User: A phenylalanine sits on a helix near the end of this target, a RelE/ParE family toxin of a type II toxin-antitoxin system from Treponema sp. How does an 85-residue minibinder meet it?

Target: MPNTIHYSPEALADMDDTYDYIRFELQNPIAAKNTIDGIRNAIQDLKTLDNIGVKVFLPNGLETAYRFIHFKKYLIFYRQIEHDVFIDRIMHESRDYIRILFGDVIK

Starting binder: SRKEREERLLKKIKELIKEYEKETGKKINVSEEELILFVIEFQKFPFSKSDEKKLLSKVKNIPSFQNLPKEVQDLILDYIKKQLQ

Predicted structure:
Amino acid sequence: MPNTIHYSPEALADMDDTYDYIRFELQNPIAAKNTIDGIRNAIQDLKTLDNIGVKVFLPNGLETAYRFIHFKKYLIFYRQIEHDVFIDRIMHESRDYIRILFGDVIK
Amino acid sequence: SRKEREERLLKKIKELIKEYEKETGKKINVSEEELILFVIEFQKFPFSKSDEKKLLSKVKNIPSFQNLPKEVQDLILDYIKKQLQ
Repeated sequence: MPNTIHYSPEALADMDDTYDYIRFELQNPIAAKNTIDGIRNAIQDLKTLDNIGVKVFLPNGLETAYRFIHFKKYLIFYRQIEHDVFIDRIMHESRDYIRILFGDVIK
Repeated sequence: SRKEREERLLKKIKELIKEYEKETGKKINVSEEELILFVIEFQKFPFSKSDEKKLLSKVKNIPSFQNLPKEVQDLILDYIKKQLQ
């Protein structure tokens, strides 16, 4: 049974921000479109492949509910419960994703 | 707000642990960091309010829930069951 993909409002905003940065600040409209299309295509793999990607652990070793998959230098953070996949955030690999996902509560 | 709901749930779980320790004489070894991670992840999951079995099954599959001592897991599940009645 295929999985259902749910985008958070934050993940949709992340995609818009990624597009705008590449399109307008880097002045590269072709790369902006290709990057967003690539991210969407990578997410579609989650319809048929369960629990792929890298597990996210806190610095203290506690396992979280997150995994990420990769498109170029962008990480796509998701949670999966049964057949529901929740795309929560999408960000460049250089960012502090623990802080973005969990805030300062854990650190 | 979500932050306020997280703080209330954390406080409630700590109360359940204290009551358990008082009633049983046992001491539960769990860190605040373990409890906070669960509270954050529980509030992030969109659970259906209408189906107790599905809710309890989904909570049991959260890794941060599975990290908790068995006694704490039982206290949380009992609390959730009572909130659904």

Model: That residue, Phe102, lies against Leu37 and Ile40 of binder helix 2. Neighboring binder residues reach the target's Leu58–Tyr66 loop and the strand bearing Arg79 and Ile81. All structures and outcomes here are computed, with no assay behind them.

User: The first trial mutates the binder with Glu34Ile + Leu37Arg + Phe45Leu + Pro63Tyr. What happens?

Model: It ranks far worse than the start, with no reliable placement on the target. Leu37 normally nestles among the target's Leu58, Leu62, Thr64 and Phe102. A charge probably suits that greasy patch poorly, though any of the four mutations could contribute.

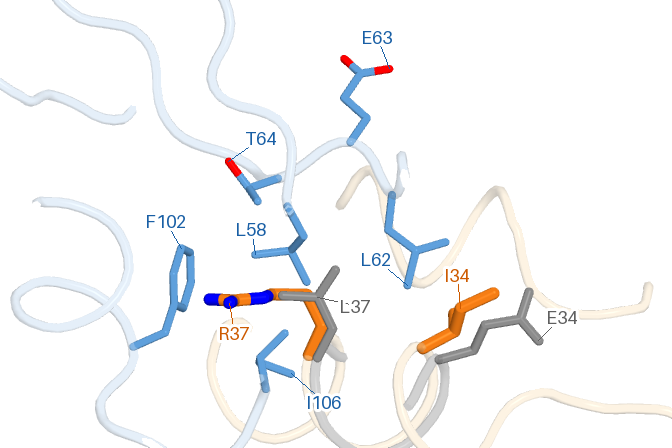
Leu37Arg and Glu34Ile near target Leu62 and Phe102, overlaid on the earlier pose, with old side chains gray, new ones orange and target residues blue. Here and below, any dashes link polar atoms that lie close in one sampled model; only those that persist from model to model count as bonds in the text.

User: What about Arg2Glu + Thr24Asn + Glu41Phe + Asn67Lys?

Model: The calculation strongly disfavors it, and the pose is uncertain. In the start, Glu41 and Asn67 hydrogen-bond to the backbone of target Ala65 and Glu63, respectively. Phenylalanine's side chain cannot make such a bond. The two helix 1 positions have no steady contact to lose.

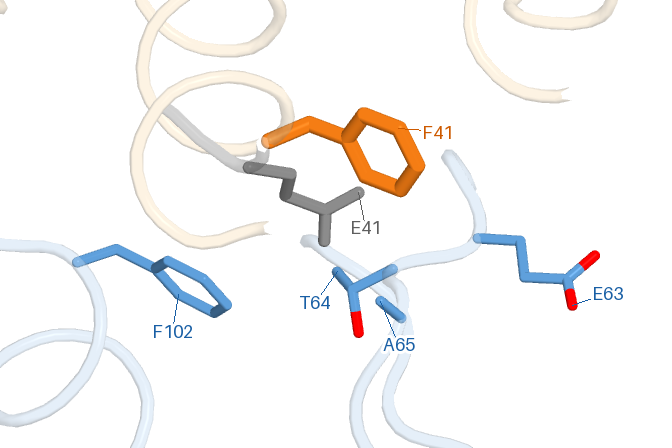
Glu41Phe beside target Thr64 and Ala65.

User: And Glu33Ala + Ile40Thr?

Model: This is expected to be a much weaker binder, without a dependable pose. Glu33 only grazes the target, whereas Ile40 rests on its Phe102, so the smaller, more polar threonine is the likelier culprit.

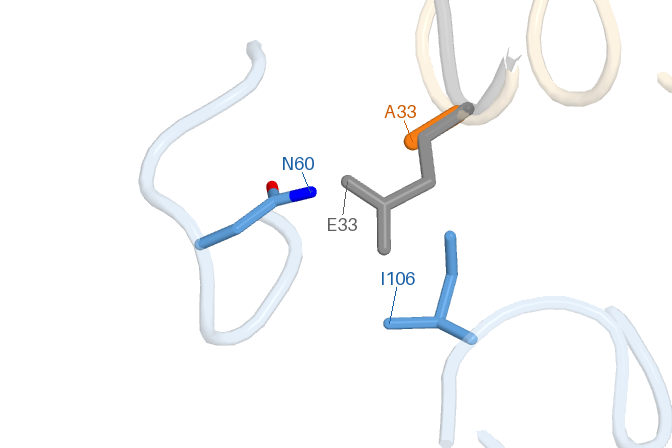
Glu33Ala near target Asn60 and Ile106.

User: How does Glu41Tyr + Pro63Met fare?

Model: It is far inferior by the score, and no clear complex emerges. Glu41 and helix 4's Pro63 both lie against target Thr64 and Ala65, where bulkier replacements may not fit.

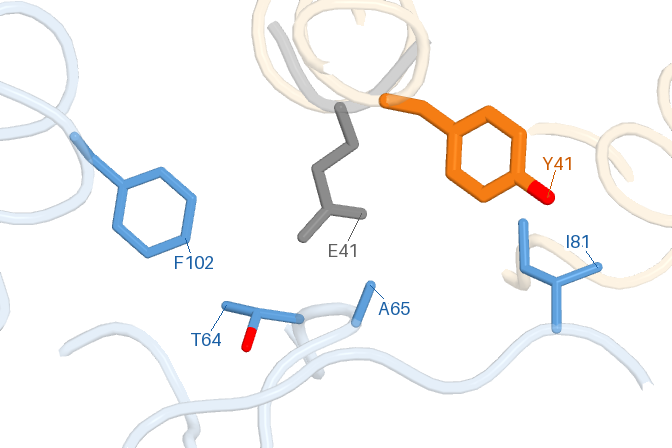
Glu41Tyr near target Thr64 and Ala65, overlaid on the earlier pose.

User: Next is Lys44Met + Asn67Lys.

Model: The pair is predicted to diminish binding sharply, leaving the pose unresolved. Lys44, in the loop after helix 2, hydrogen-bonds to target Tyr66 and the backbone of Leu101. Methionine lacks its amino group, though Asn67's bond is also at stake.

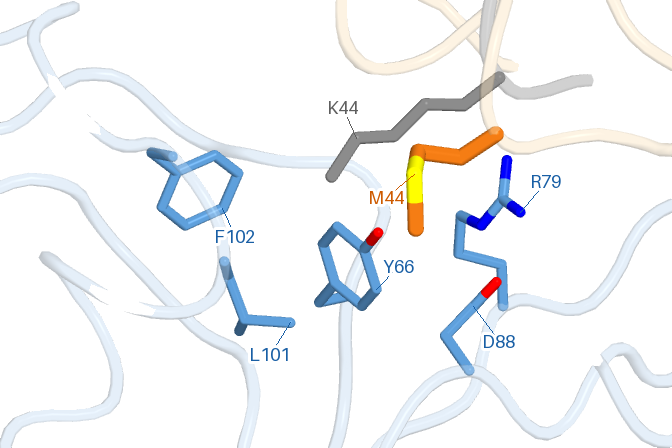
Lys44Met among target Tyr66, Arg79 and Leu101.

User: What does Glu34Leu + Ser64Asp do?

Model: It ranks much worse, with no trustworthy pose. Glu34 leans on target Leu62, which leucine might seem to suit. Ser64 brushes target Glu63, so aspartate could bring charge repulsion.

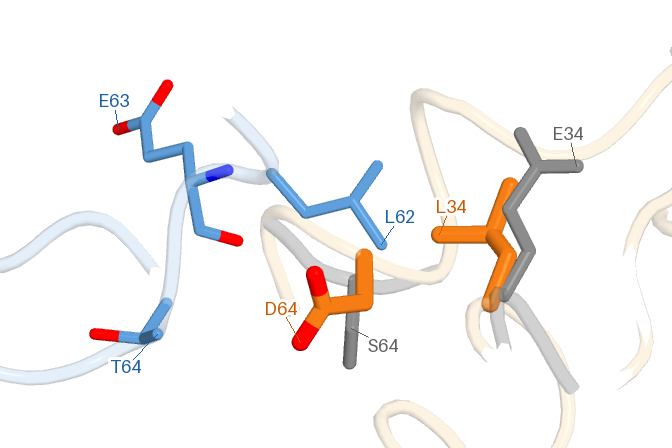
Glu34Leu and Ser64Asp near target Leu62 and Glu63, overlaid on the earlier pose.

User: And Lys44Asn + Pro63Arg?

Model: These are heavily disfavored by the calculation, and placement is unreliable. Asparagine may be too short to reach Lys44's partners, while arginine replaces a compact ring lying against the target loop.

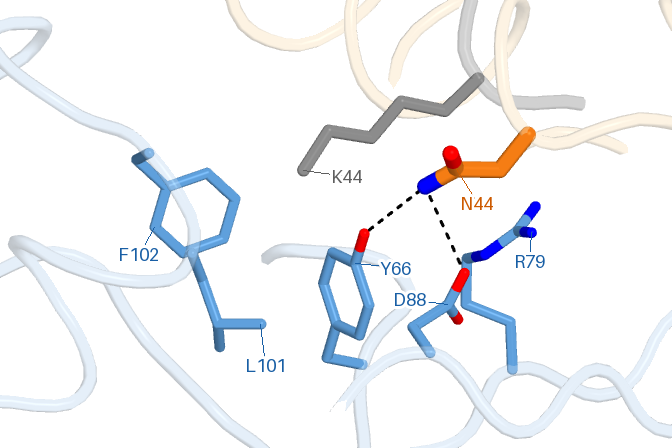
Lys44Asn near target Tyr66 and Leu101.

User: How about Ile40Glu + Ser64Ala?

Model: A far weaker binder is expected, with no settled pose. Ser64 makes little contact, so I suspect the carboxylate introduced where Ile40 meets the target's nonpolar Phe102.

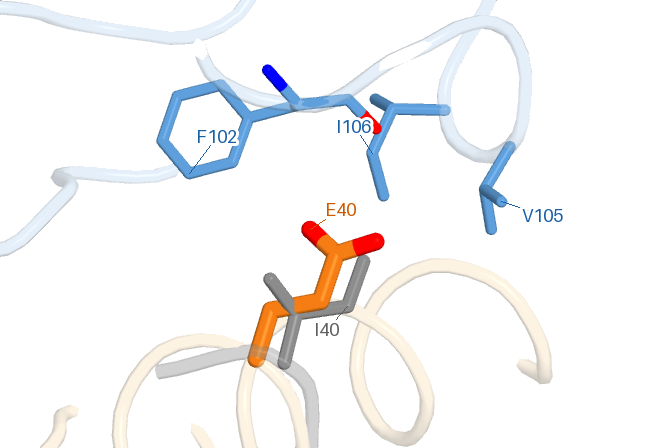
Ile40Glu near target Phe102 and Val105, overlaid on the earlier pose.

User: What comes of Leu37Tyr + Lys58Phe?

Model: The variant ranks far worse and cannot be placed with confidence. Tyrosine may overfill Leu37's niche. Lys58, on helix 3, lies against target Ile81 and Glu82, and phenylalanine removes a positive charge near that acid.

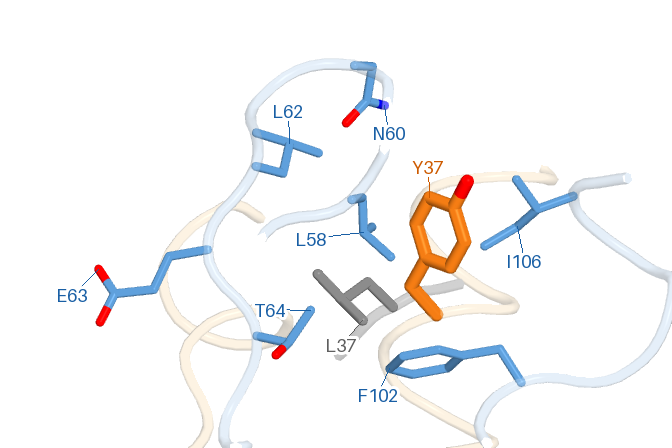
Leu37Tyr among target Leu58, Leu62 and Phe102.

User: And Phe45Thr + Asn67Thr?

Model: It is inferior by the score, again with an uncertain pose. Threonine probably cannot match Phe45's coverage of target Arg79 and Ile81, or Asn67's reach to the target backbone.

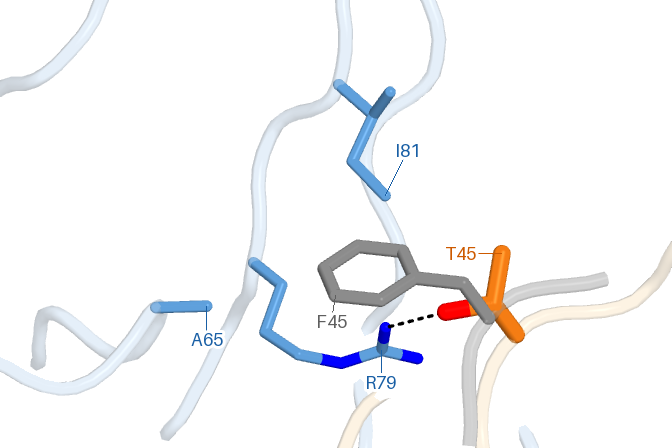
Phe45Thr near target Arg79 and Ile81.

User: What about Leu37Ile + Glu41Asp + Phe45Tyr + Lys58Leu?

Model: Together they are predicted to diminish binding greatly, and no firm pose results. Three are conservative, but branching at 37 could disturb packing, and a shorter acid at 41 could miss the backbone of target Ala65.

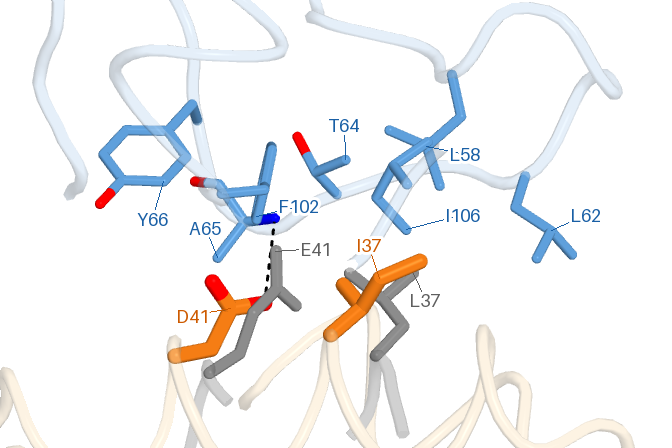
Leu37Ile and Glu41Asp near target Leu62, Ala65 and Phe102.

User: Next, Arg5Lys + Ile40Phe?

Model: This ranks better than the start and becomes the running best. Phe40 keeps the contact with target Phe102 and also reaches Val105. Lys44 loses its hydrogen bond to target Tyr66 but gains packing against Arg79. Position 5 stays off the interface, so the larger nonpolar surface at 40 is the probable cause.

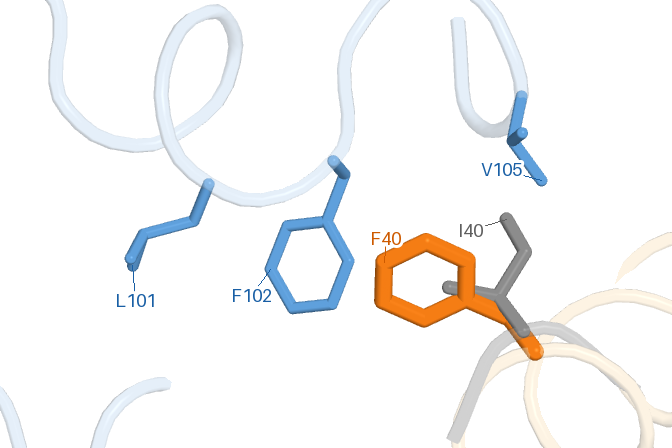
Ile40Phe beside target Phe102 and Val105.

User: On that background, what does Ile17Val + Ser57Ala do?

Model: It ranks worse. Position 57 loses its faint touch on target Glu82, while Asn67 gains contact with target Leu62. Position 17 has no steady target contact, so trimming it might affect the binder's own packing.

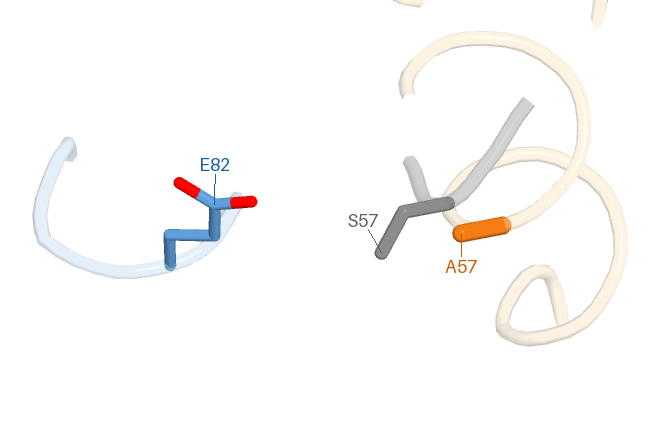
Ser57Ala near target Glu82.

User: And Ile17Val + Glu34Asp?

Model: The calculation strongly disfavors it. The shorter Asp34 hardly reaches target Leu62, the binder shifts, and Asn67 loses its bond to the backbone of target Glu63.

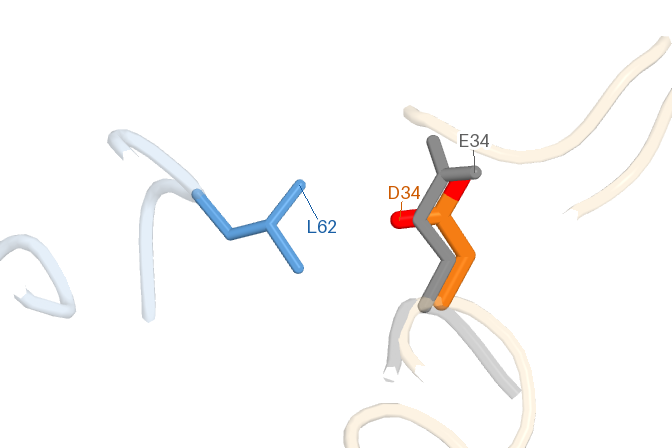
Glu34Asp beside target Leu62.

User: How does Glu34Asp + Lys58Ala compare?

Model: It is expected to be a weaker binder than the running best. Asp34 again only skims target Leu62, and Ala58 loses target Glu82 while scarcely meeting Ile81. Length seems useful at these positions, though neither is changed alone.

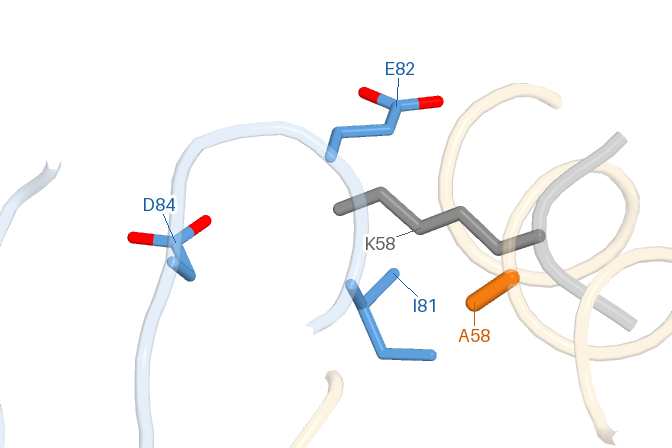
Lys58Ala near target Ile81 and Glu82.

User: What about Glu23Lys + Ser57Ala + Val59Ala + Asn61Ser?

Model: This set is superior by the score and becomes the running best. Ala57 now sits against target Glu82, and Ser61 grazes Gln80 and Ile81. Glu33 gains target Ile106, and Glu41 gains target Phe102 and a backbone hydrogen bond to Arg79. Lys44 lets go of Arg79, and Phe45 of Ile81. Ser57Ala also appears in an unfavorable trial, so its effect may depend on its companions.

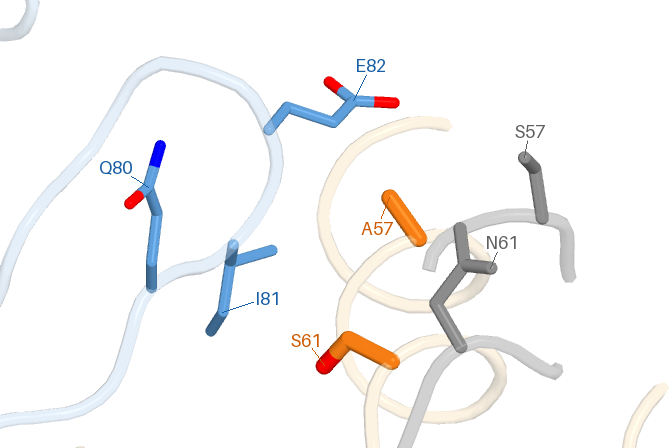
Ser57Ala and Asn61Ser near target Gln80, Ile81 and Glu82.

User: From there, Glu33Ser + Leu37Gln + Glu41Phe + Ser61Asn?

Model: It ranks far worse, with no credible pose. Glutamine brings polarity to Leu37's hydrophobic patch, and phenylalanine removes Glu41's hydrogen-bonding side chain. Either could explain the fall.

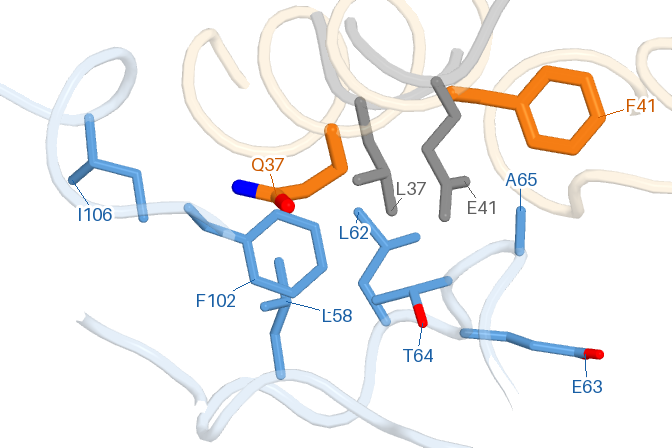
Glu41Phe and Leu37Gln near target Leu62, Ala65 and Phe102.

User: And Glu33Leu + Phe45Arg + Phe47Asn + Ala57Met?

Model: It ranks about level, so the running best stays. Arg45 trades the ring's packing for a salt bridge with target Glu10 and a backbone bond to Arg79. Asn47 loses target Phe86, Leu33 moves from target Ile106 to Leu62, and Met57 keeps Glu82. Gains and losses may cancel.

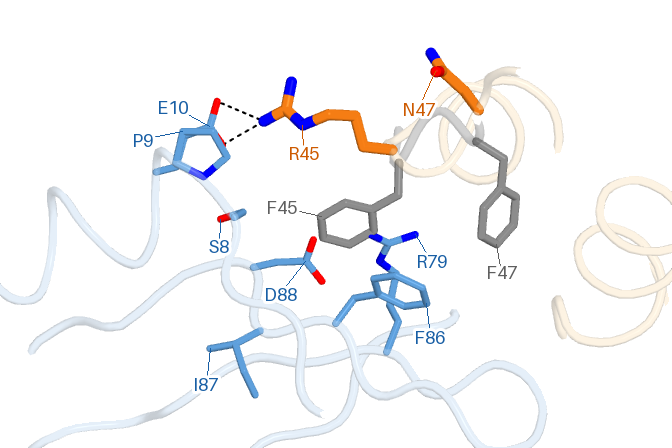
Phe45Arg and Phe47Asn near target Glu10, Arg79 and Phe86.

User: What does Ile28Val + Ile36Lys do?

Model: It is predicted to boost binding and is carried forward. Ile36 lies against target Val105 and Ile106, whereas Lys36 only brushes Val105. Phe45 loses target Asp88, and position 28 stays off the interface. These contacts don't explain the gain.

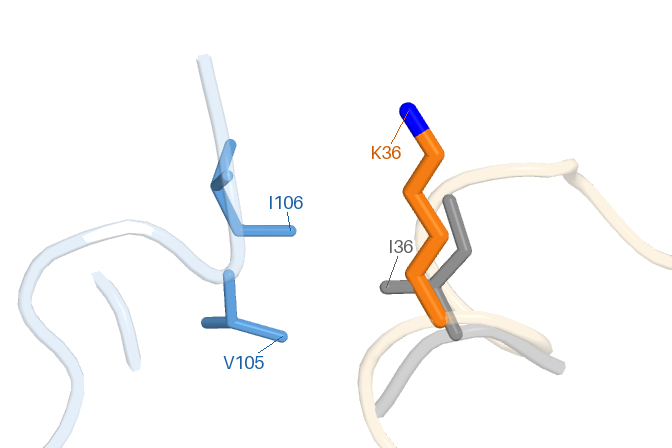
Ile36Lys near target Val105 and Ile106.

User: Which design comes out best overall?

Model: That last one, which ranks far better than the start and has a confidently predicted interface. It carries Arg5Lys + Glu23Lys + Ile28Val + Ile36Lys + Ile40Phe + Ser57Ala + Val59Ala + Asn61Ser.

Final binder: SRKEKEERLLKKIKELIKEYEKKTGKKVNVSEEELKLFVFEFQKFPFSKSDEKKLLAKAKSIPSFQNLPKEVQDLILDYIKKQLQ

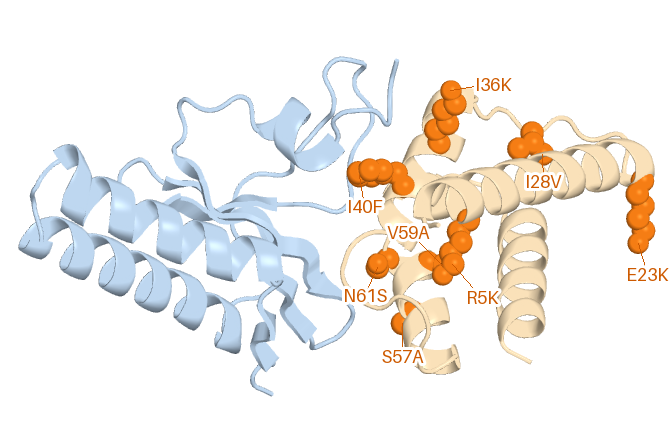
The final complex, with the target pale blue, the binder pale orange and side chains that differ from the start as orange spheres.

User: So what does this target want from a binder?

Model: The predictions favor a hydrophobic center on helix 2: Leu37 against target Leu58, Leu62, Thr64 and Phe102, and an aromatic Phe40 over Phe102 and Val105. Beside it, they favor Glu41 bonding to the backbone of target Ala65, and Lys44, which ends up salt-bridged to target Asp88.

The binder's Phe45, Pro46 and Phe47 cover target Phe86, although a variant with Arg45 and Asn47 holds level. At the edges, the calculation prefers the long Glu34 and Lys58 against target Leu62 and Ile81, and compact Pro63 against the target loop.

It disfavors designs with polar residues at 37 or 40, aromatics at 41, bulk at 63, shortened side chains at 34 or 58, or replacements of Lys44 or Asn67. Every trial combines mutations, so these individual preferences remain inferences.